Recognition of ubiquitin-related modifier 1 by an antibody Fv

The target is ubiquitin-related modifier 1, a small fungal protein with a ubiquitin-like fold. The site considered here consists mainly of beta strands, bordered by loops and part of a helix. All structures and binding effects described here come from computation, not measurement.

Target sequence: MSLPVKLEFLTNSCKSGGLDVIFGGERYHKISLESNTDGSPVKLRDLIKYIVDNMIKDEKDINVFLENGTIRPGILTLINDTDWELEGEEEYELEAGDVIAFTSTLHGG

Starting Fv: VH: EVQLLESGPGLVKPSQTLSLTCTVSGGSDDRYEINLSWIRQHPGKGLEWIGYIFHGETTYYNPSLKSRVAMSVDTSKNQFSLTLSSVTAADTAVYYCAREVLIYLPEIIWGQGTLVTVSS VL: DIQMTQSPSSLSASVGDRVTIACRASQSVSGWLNWYQQKPGKAPKLLIYAASSLQSGVPSRFSGSGSGTDFTLTISSVRPEDFATYFCQQDASSSWTFGQGTKVDIK

This is the structural model for those sequences.
């Protein structure tokens, strides 16, 4: 069973060159996540893996998105407009129609 | 090249059920996520979304129409269908089907549309 | 439902003019905003998706901008083939809604 999810790759800077750059300049994406083969819930960690494996085109850009195997600390991660820390971070169980936003906050712009 | 064609009766009497079929021809790639949508356009007015079938499995309907609408897919015939029950003159419109590919660069192809008139 | 309101409802322009069409959402749609062109007797054609991304095959004189509730479609130098009605549409929610349309007449 496929799970529809919307992704946003944004920046808090008025300058160009935010997270959307590593995704070909496309800020907004509709994707479908496949159910886990063992029947376990599809989690935010599965989404992060999907993004890295399928959406980051240049391997050197992975470090723009990940640090130490997880989302870089300078990226604000929102689940339906709520900080992911309040929703269980990587253990959050995704629901159909969820909106996951990643906003870069690292530059002084 | 993908093409969509709507078919069904052009005239339906009030209180009857409107039935339309969209036939999809050309390159169908079953590896991509597909939305199959119905949209209508009332005479001299704007567009109203009726619903879509996400990935051939899950239906989403316009809340204002949800109680009267049903959609289905027949993959063996490359067709998807709309039924709208208990029609009135307010359901008179040009009905379009559309096919949206959901990969990160979305594309959407619309059919040519078919006029359905609800009249006594 | 998210209401989409376009302005103006119609306009006339000469070839070469810059045309702008506004679209306002009743609540934030973030960047989930599309623009369509519809010519008489034809189905709508997608021009702009994700507020500002130009669909393949669409001339570069078309551009979109905005985020949240306020969006603009711009035609930098209008051509005779741009006579059409233009619609904005949000797909931020699972229930799509369209603006009422803006008719552009070319003189």
């Amino acid at each position: 069973m496929s799970l529809p999810v919307k992704l946003e790759f944004l920046t808090n800077s008025c300058k160009s060159g935010g997270l959307d750059v590593i995704f070909g300049g496309e800020r907004y994406h509709k994707i479908s996540l496949e159910s886990n083969t063992d029947g376990s819930p599809v989690k935010l960690r599965d989404l992060i893996k999907y993004i890295v494996d399928n959406m980051i085109k240049d391997e050197k850009d992975i470090n723009v998105f990940l640090e130490n195997g997880t989302i870089r600390p300078g990226i604000l991660t929102l689940i339906n407009d709520t900080d992911w820390e309040l929703e269980g971070e990587e253990e959050y169980e995704l629901e159909a129609g969820d909106v996951i936003a990643f906003t870069s906050t690292l530059h002084g712009g | 090249e993908v093409q969509l064609l709507e078919s069904g009766p052009g005239l339906v009497k009030p209180s009857q059920t409107l039935s339309l079929t969209c036939t999809v021809s050309g390159g169908s790639d079953d590896r991509y996520e597909i939305n199959l949508s119905w949209i209508r356009q009332h005479p001299g007015k704007g567009l109203e979304w009726i619903g879509y079938i996400f990935h051939g499995e899950t239906t989403y309907y316009n809340p204002s129409l949800k109680s009267r609408v049903a959609m289905s897919v027949d993959t063996s015939k490359n067709q998807f269908s709309l039924t709208l029950s208990s029609v009135t003159a307010a359901d008179t419109a040009v009905y379009y089907c559309a096919r949206e590919v959901l990969i990160y660069l979305p594309e959407i192809i619309w059919g040519q549309g078919t006029l359905v008139t609800v009249s006594s | 439902d998210i209401q989409m309101t376009q302005s103006p409802s119609s306009l006339s322009a000469s070839v070469g003019d810059r045309v702008t069409i506004a679209c306002r959402a009743s609540q934030s749609v973030s960047g989930w905003l599309n623009w369509y062109q519809q010519k008489p007797g034809k189905a709508p054609k997608l021009l702009i998706y994700a507020a500002s991304s130009l669909q393949s095959g669409v001339p570069s004189r078309f551009s979109g901008s905005g985020s949240g509730t306020d969006f603009t479609l711009t035609i930098s130098s209008v051509r005779p083939e741009d006579f059409a009605t233009y619609f904005c549409q949000q797909d931020a929610s699972s229930s799509w809604t369209f603006g009422q349309g803006t008719k552009v007449d070319i003189k």

Binder residues carry the label VH or VL, for the heavy or light variable domain, and unlabelled residues belong to the target. Numbering runs sequentially along each chain and follows no antibody scheme. The starting design, which has no reliably modelled position on the target, serves as the first running best.

The first variant changes VH Glu57 to Tyr in CDR-H2 and VL Tyr49 to Met in the framework, and is predicted to bind worse. One change trades a charge for an aromatic ring, and the other trades a ring for a flexible chain. Neither design docks convincingly, so contacts cannot explain the difference. The starting design stays.

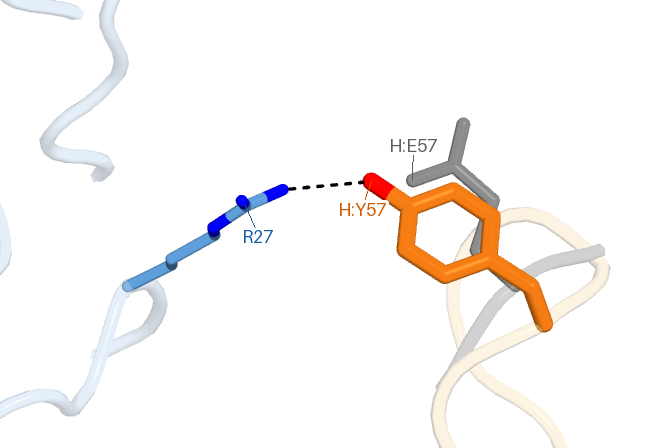
VH Glu57 to Tyr is overlaid near target Arg27, with the old side chain gray, the new one orange and the target blue. Only one of the repeated predictions is pictured each time, with dashes for its possible hydrogen bonds; some don't hold up in repeat predictions, and the text doesn't count them.

Changing VL Asp91 to Pro and VL Ser93 to Thr, both in CDR-L3, weakens predicted binding. Proline restricts the backbone and threonine adds a branch beside it, but the Fv still has no dependable placement from which to read a cause. Both changes are dropped.

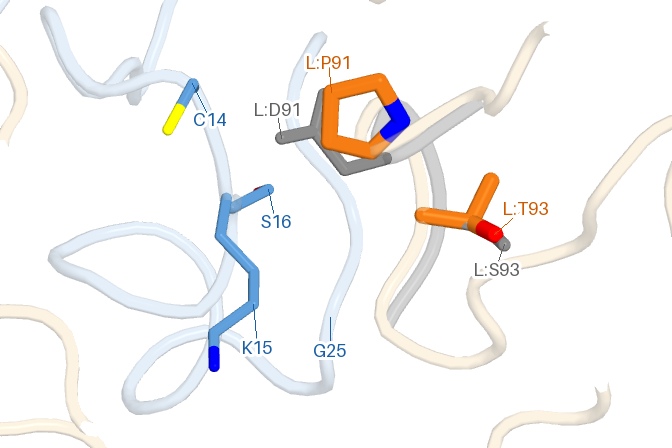
VL Asp91 to Pro and VL Ser93 to Thr are overlaid near target Cys14, Lys15, Ser16 and Gly25.

With VH Glu33 to Asp in CDR-H1 and VL Ala50 to Asn in CDR-L2, the Fv is expected to bind better. A defined complex now emerges. VH Asp33 rests against Ser32 and hydrogen-bonds to its backbone, while VL Asn50 does the same at Tyr28. Short polar side chains plausibly suit the exposed backbone of this strand, although neither change can be credited alone. This variant becomes the running best.

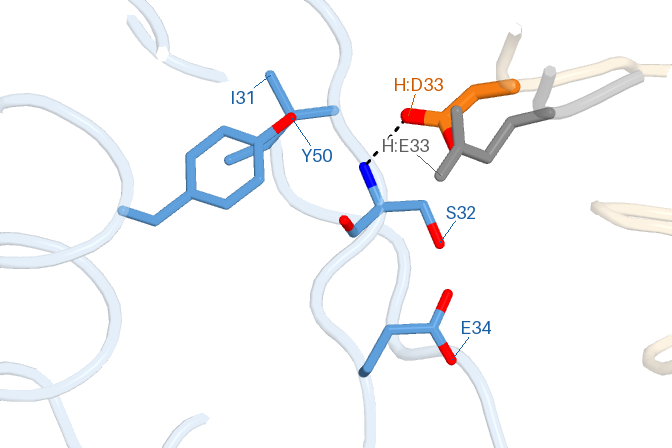
VH Glu33 to Asp is shown with target Ile31, Ser32, Glu34 and Tyr50.

In the model, VH Phe54 to Lys and VH Tyr60 to Asn, both in CDR-H2, appear to leave the Fv far worse at binding. VH Phe54 lies against Ser2, Leu3, Pro4 and Ser32, while VH Tyr60 grazes Pro4 and Ala96. With both rings replaced, the docking becomes uncertain, perhaps because packing around Pro4 is lost without compensation. The running best stands.

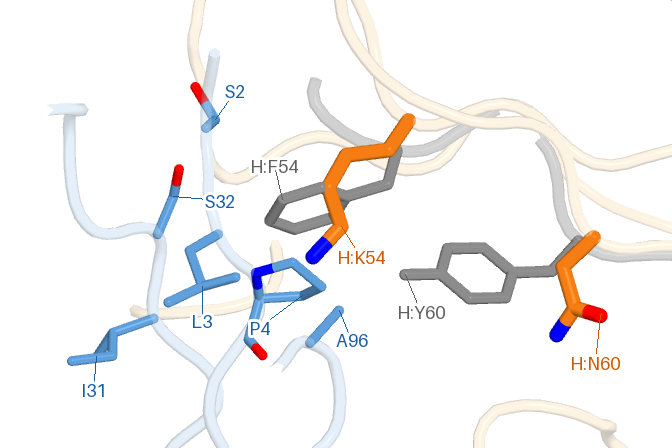
VH Phe54 to Lys and VH Tyr60 to Asn are overlaid near target Ser2, Pro4, Ser32 and Ala96.

Changing VL Ser53 to Glu in CDR-L2 and VL Ser93 to Asp makes the modelled Fv bind far worse. VL Ser53 brushes Glu26, and VL Ser93 has a backbone hydrogen bond with Lys6. The variant has no settled position and is discarded. Repulsion between the new glutamate and Glu26 is one possible cause.

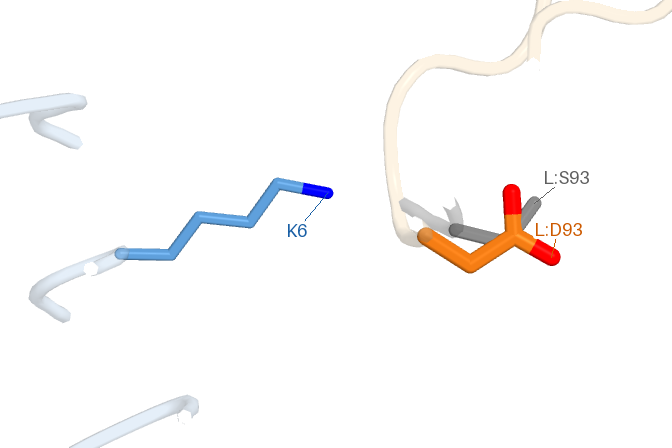
VL Ser93 to Asp is overlaid beside target Lys6.

VH Glu100 to Met in CDR-H3, together with VL Asn50 to Gly, greatly weakens predicted binding. Methionine cannot replace the salt bridge between VH Glu100 and Lys30, and glycine has no side chain to offer the backbone of Tyr28. Either loss could explain why no clear complex remains, and neither change is kept.

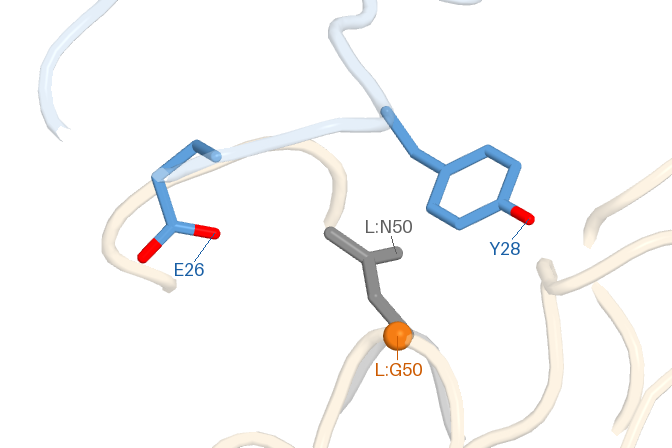
VL Asn50 to Gly is overlaid near target Glu26 and Tyr28.

With VH Tyr60 to Ile and VL Asp91 to Pro in place, binding is expected to be far worse. VH Tyr60 makes only glancing contact, but VL Asp91 forms a salt bridge with Lys30 and a backbone hydrogen bond with Lys6. Proline removes the charge and may distort the loop, making it the likelier cause. The variant cannot be placed reliably and is set aside.

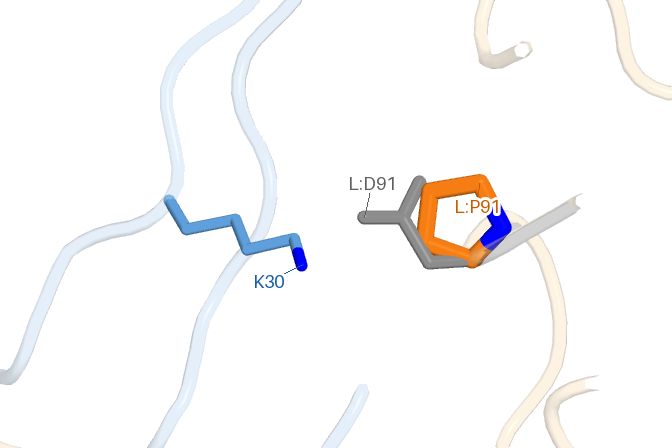
VL Asp91 to Pro is overlaid beside target Lys30.

In the model, VH Ile103 to Val in CDR-H3 and VL Ser93 to Ile appear to leave the Fv worse at binding. VH Ile103 only just reaches Lys30, Ile31 and Tyr50, and valine is shorter still. A branched side chain at VL 93 may also disturb the backbone hydrogen bond with Lys6. The docking turns doubtful, and the running best is unchanged.

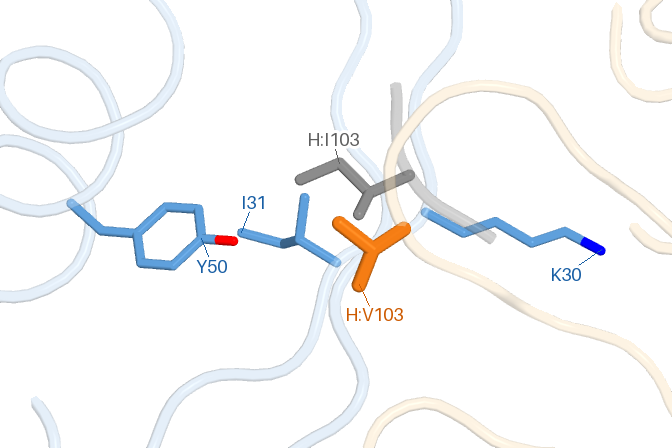
VH Ile103 to Val is shown with target Lys30, Ile31 and Tyr50.

Changing VH Phe54 to Tyr and VL Ser53 to Pro is predicted to make the Fv bind far worse. Tyrosine adds a hydroxyl to a ring already fitted against the target's N-terminal residues and Ser32, while proline constrains CDR-L2 near Glu26. Crowding or loop strain is conceivable, but there is no trustworthy complex to distinguish them. Both changes are dropped.

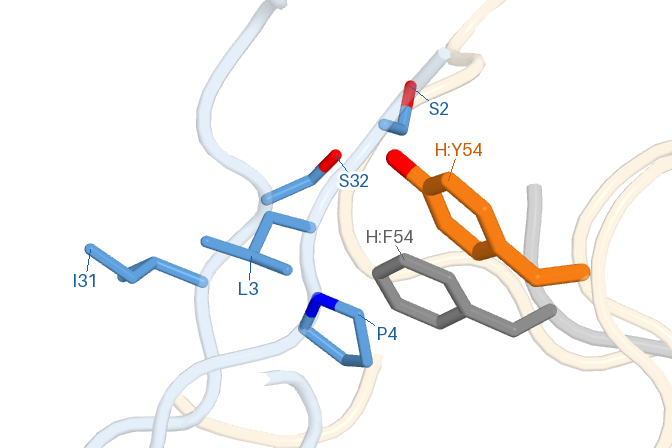
VH Phe54 to Tyr is overlaid near target Ser2, Leu3, Pro4 and Ser32.

VH Ile103 to Leu, paired with VL Gly31 to Asn in CDR-L1, sharply weakens computed binding. Both original residues touch the target only lightly, VL Gly31 at Tyr28, so the contacts do little to explain why the Fv loses its defined position. Glycine may permit a close approach or a loop shape that asparagine does not. The running best stays.

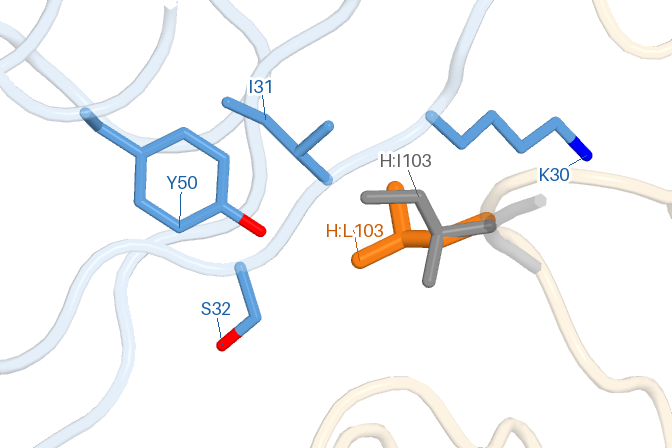
VH Ile103 to Leu is overlaid near target Lys30, Ile31, Ser32 and Tyr50.

With VH Phe54 to Asn and VL Ala92 to Arg in CDR-L3, the Fv is expected to bind far better. Where VL Ala92 offers a backbone hydrogen bond to Lys6, arginine forms salt bridges with Glu8 and Asp81 and lies against Val99. Its long, positively charged side chain seems well matched to these acids. VH Asn54 exchanges the ring's packing for a hydrogen bond to Ser2.

Some contacts disappear: VH His55 leaves Ser2, VH Glu57 leaves Met1, and VL Asp91 loses its backbone bond with Lys6. The new interactions apparently outweigh these losses, and both changes pass into the running best.

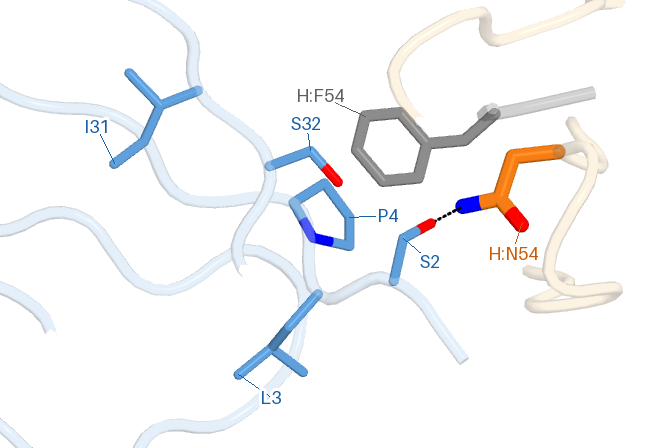
VH Phe54 to Asn is shown with target Ser2, Leu3, Pro4 and Ser32.

In the model, VL Trp32 to Glu in CDR-L1 and VL Asn50 to Gly appear to leave the Fv far worse at binding. VL Trp32 spreads across Lys6, Glu8, Tyr28, His29 and Lys30 and hydrogen-bonds to Glu8. Glutamate cannot cover that surface and may repel Glu8, while glycine again gives up the bond to Tyr28. No credible complex remains, and the variant is discarded.

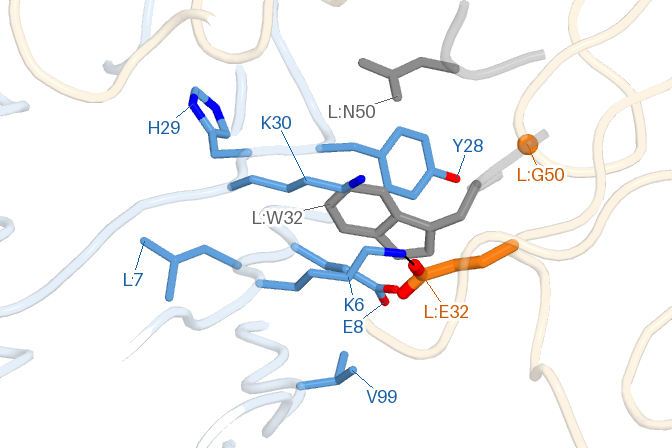
VL Trp32 to Glu and VL Asn50 to Gly are shown with target Lys6, Glu8, Tyr28, His29 and Lys30.

Changing VH Glu100 to Leu and VL Ser30 to Asn in CDR-L1 makes the modelled Fv bind far worse. Leucine removes a salt bridge to Lys30, and asparagine may not reproduce the serine's hydrogen bond to Glu8. As with methionine at VH 100, the placement becomes unreliable, suggesting that the acid matters, though neither variant isolates it. The running best stands.

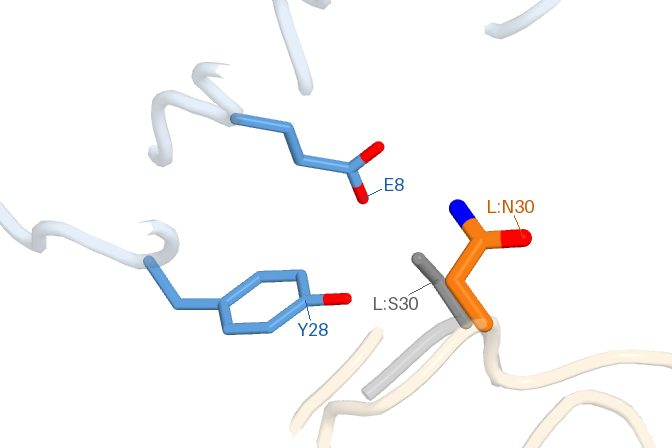
VL Ser30 to Asn is overlaid near target Glu8 and Tyr28.

VH Thr58 to Leu in CDR-H2, together with VH Ile103 to Arg, strengthens predicted binding. VH 58 trades a hydrogen bond to the Ser2 backbone for nonpolar contact with Met1 and Pro4. VH 103, which has no persistent contact in the running best, gains a backbone-to-backbone hydrogen bond with Lys30. Its neighbour VH Leu102 now meets Pro4, Ile31 and Ser32, suggesting that CDR-H3 settles closer along the strand. VL Ser30 loses its bond to Glu8. Both changes are carried forward.

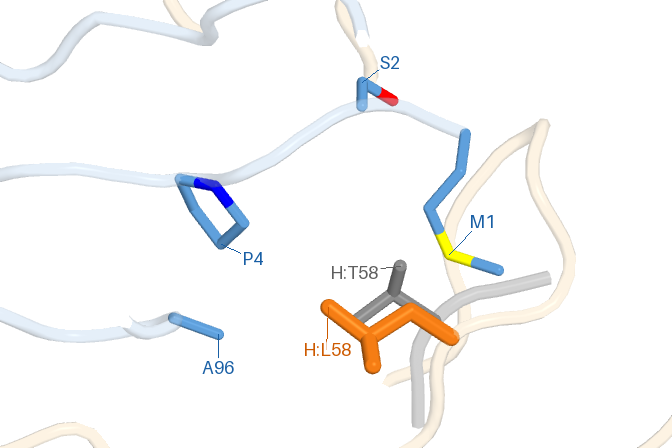
VH Thr58 to Leu is shown with target Met1, Ser2, Pro4 and Ala96.

With VH Asn54 to Gln and VH Leu102 to Ile, binding is expected to be worse. The longer amide rests on Pro4 instead of hydrogen-bonding to the Ser2 backbone. Isoleucine keeps contact with Lys30 but loses Pro4, Ile31 and Ser32, and VH Arg103 loses its backbone bond, perhaps because branching near the main chain shifts the loop. VL Ser30 switches its hydrogen bond from Tyr28 to Glu8. Neither change is kept.

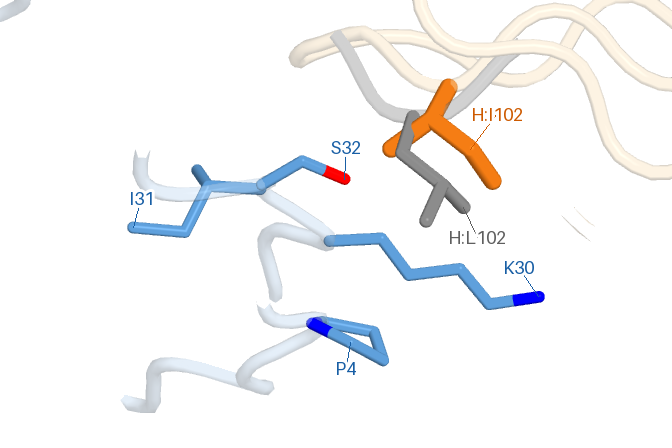
VH Leu102 to Ile is shown with target Pro4, Lys30, Ile31 and Ser32.

In the model, VH Arg103 to Tyr and VL Arg92 to Lys appear to leave the Fv worse at binding. Tyrosine loses the backbone bond and merely skims Lys30 and Tyr50. Lysine keeps the positive charge, yet the salt bridge to Asp81 and the packing against Val99 fade to marginal contacts, suggesting that arginine's reach and shape matter. VL Ser30 regains its bond to Glu8, but the running best stays.

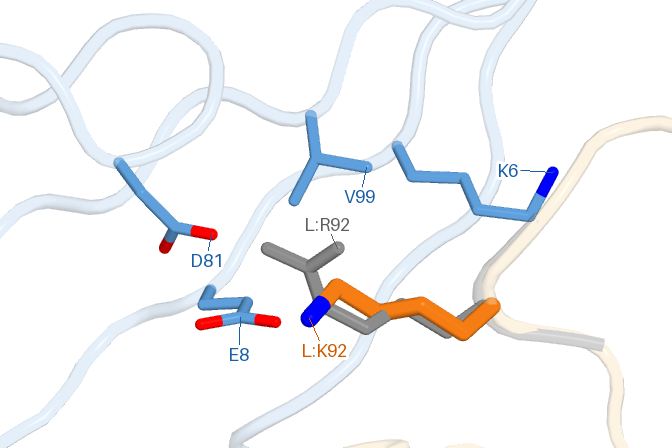
VL Arg92 to Lys is shown with target Lys6, Glu8, Asp81 and Val99.

Changing VH His55 to Asp in CDR-H2 and VH Tyr104 to Gln in CDR-H3 is predicted to make the Fv bind better. The histidine has no lasting contact, and aspartate only brushes Ser2. The tyrosine leans on target Lys57, whereas glutamine finds no steady partner. These contacts do not explain the gain. The variant becomes the running best.

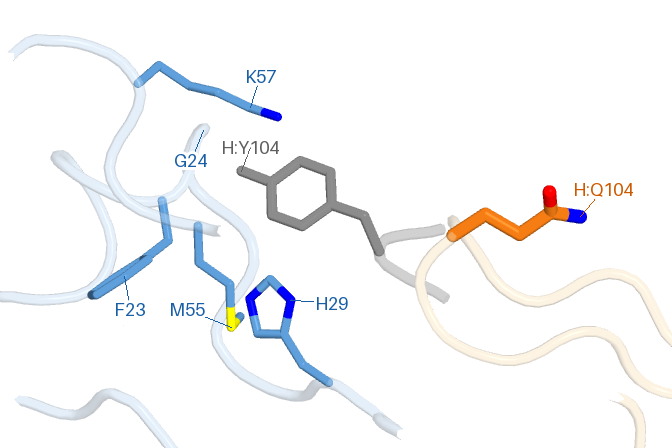
VH Tyr104 to Gln is shown with target Phe23, Gly24, His29, Met55 and Lys57.

This design is the best overall and is predicted to bind far better than the start, in a confidently modelled complex. Its VH carries Asp33, Asn54, Asp55, Leu58, Arg103 and Gln104, and its VL carries Asn50 and Arg92.

Final Fv: VH: EVQLLESGPGLVKPSQTLSLTCTVSGGSDDRYDINLSWIRQHPGKGLEWIGYINDGELTYYNPSLKSRVAMSVDTSKNQFSLTLSSVTAADTAVYYCAREVLRQLPEIIWGQGTLVTVSS VL: DIQMTQSPSSLSASVGDRVTIACRASQSVSGWLNWYQQKPGKAPKLLIYNASSLQSGVPSRFSGSGSGTDFTLTISSVRPEDFATYFCQQDRSSSWTFGQGTKVDIK

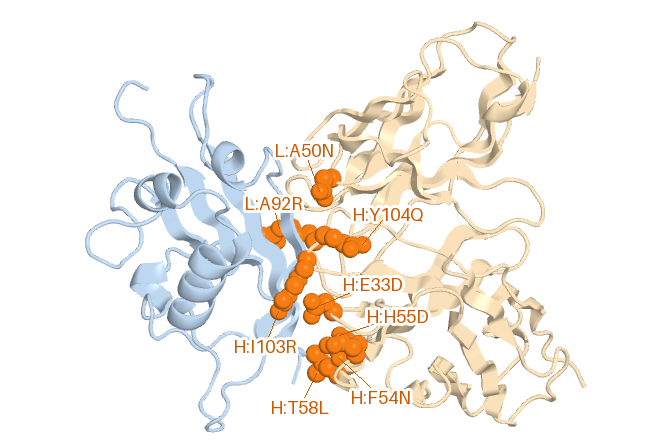
The whole final complex shows the target in pale blue and the binder in pale orange, with side chains that differ from the start as orange spheres.

The predictions favor a binder that follows the strand from Tyr28 to Ser32 and complements the charges around it. Acids at VH 100 and VL 91 pair with Lys30, arginine at VL 92 reaches Glu8 and Asp81, and tryptophan at VL 32 spans the neighbouring strands. Small residues at VL 30 and VL 31, with asparagine at VL 50, engage Tyr28. Leucines at VH 58 and VH 102 cover Pro4, a short amide at VH 54 bonds to the Ser2 backbone, and arginine at VH 103 meets both Tyr50 and the Lys30 backbone. VH Asp33 sits against Ser32, although its charge lies close to that of Glu34.

The predictions disfavor variants that remove the acids facing Lys30, strip the side chain from VL 50, replace the tryptophan with an acid, add an acid beside Glu26 or put proline at VL 53 or VL 91. Even close substitutes, such as lysine at VL 92, glutamine at VH 54 and isoleucine at VH 102, come with lost contacts. Because every change is made with a partner, these preferences remain inferences, but they point to side chains matched to the site in length and branching as well as charge.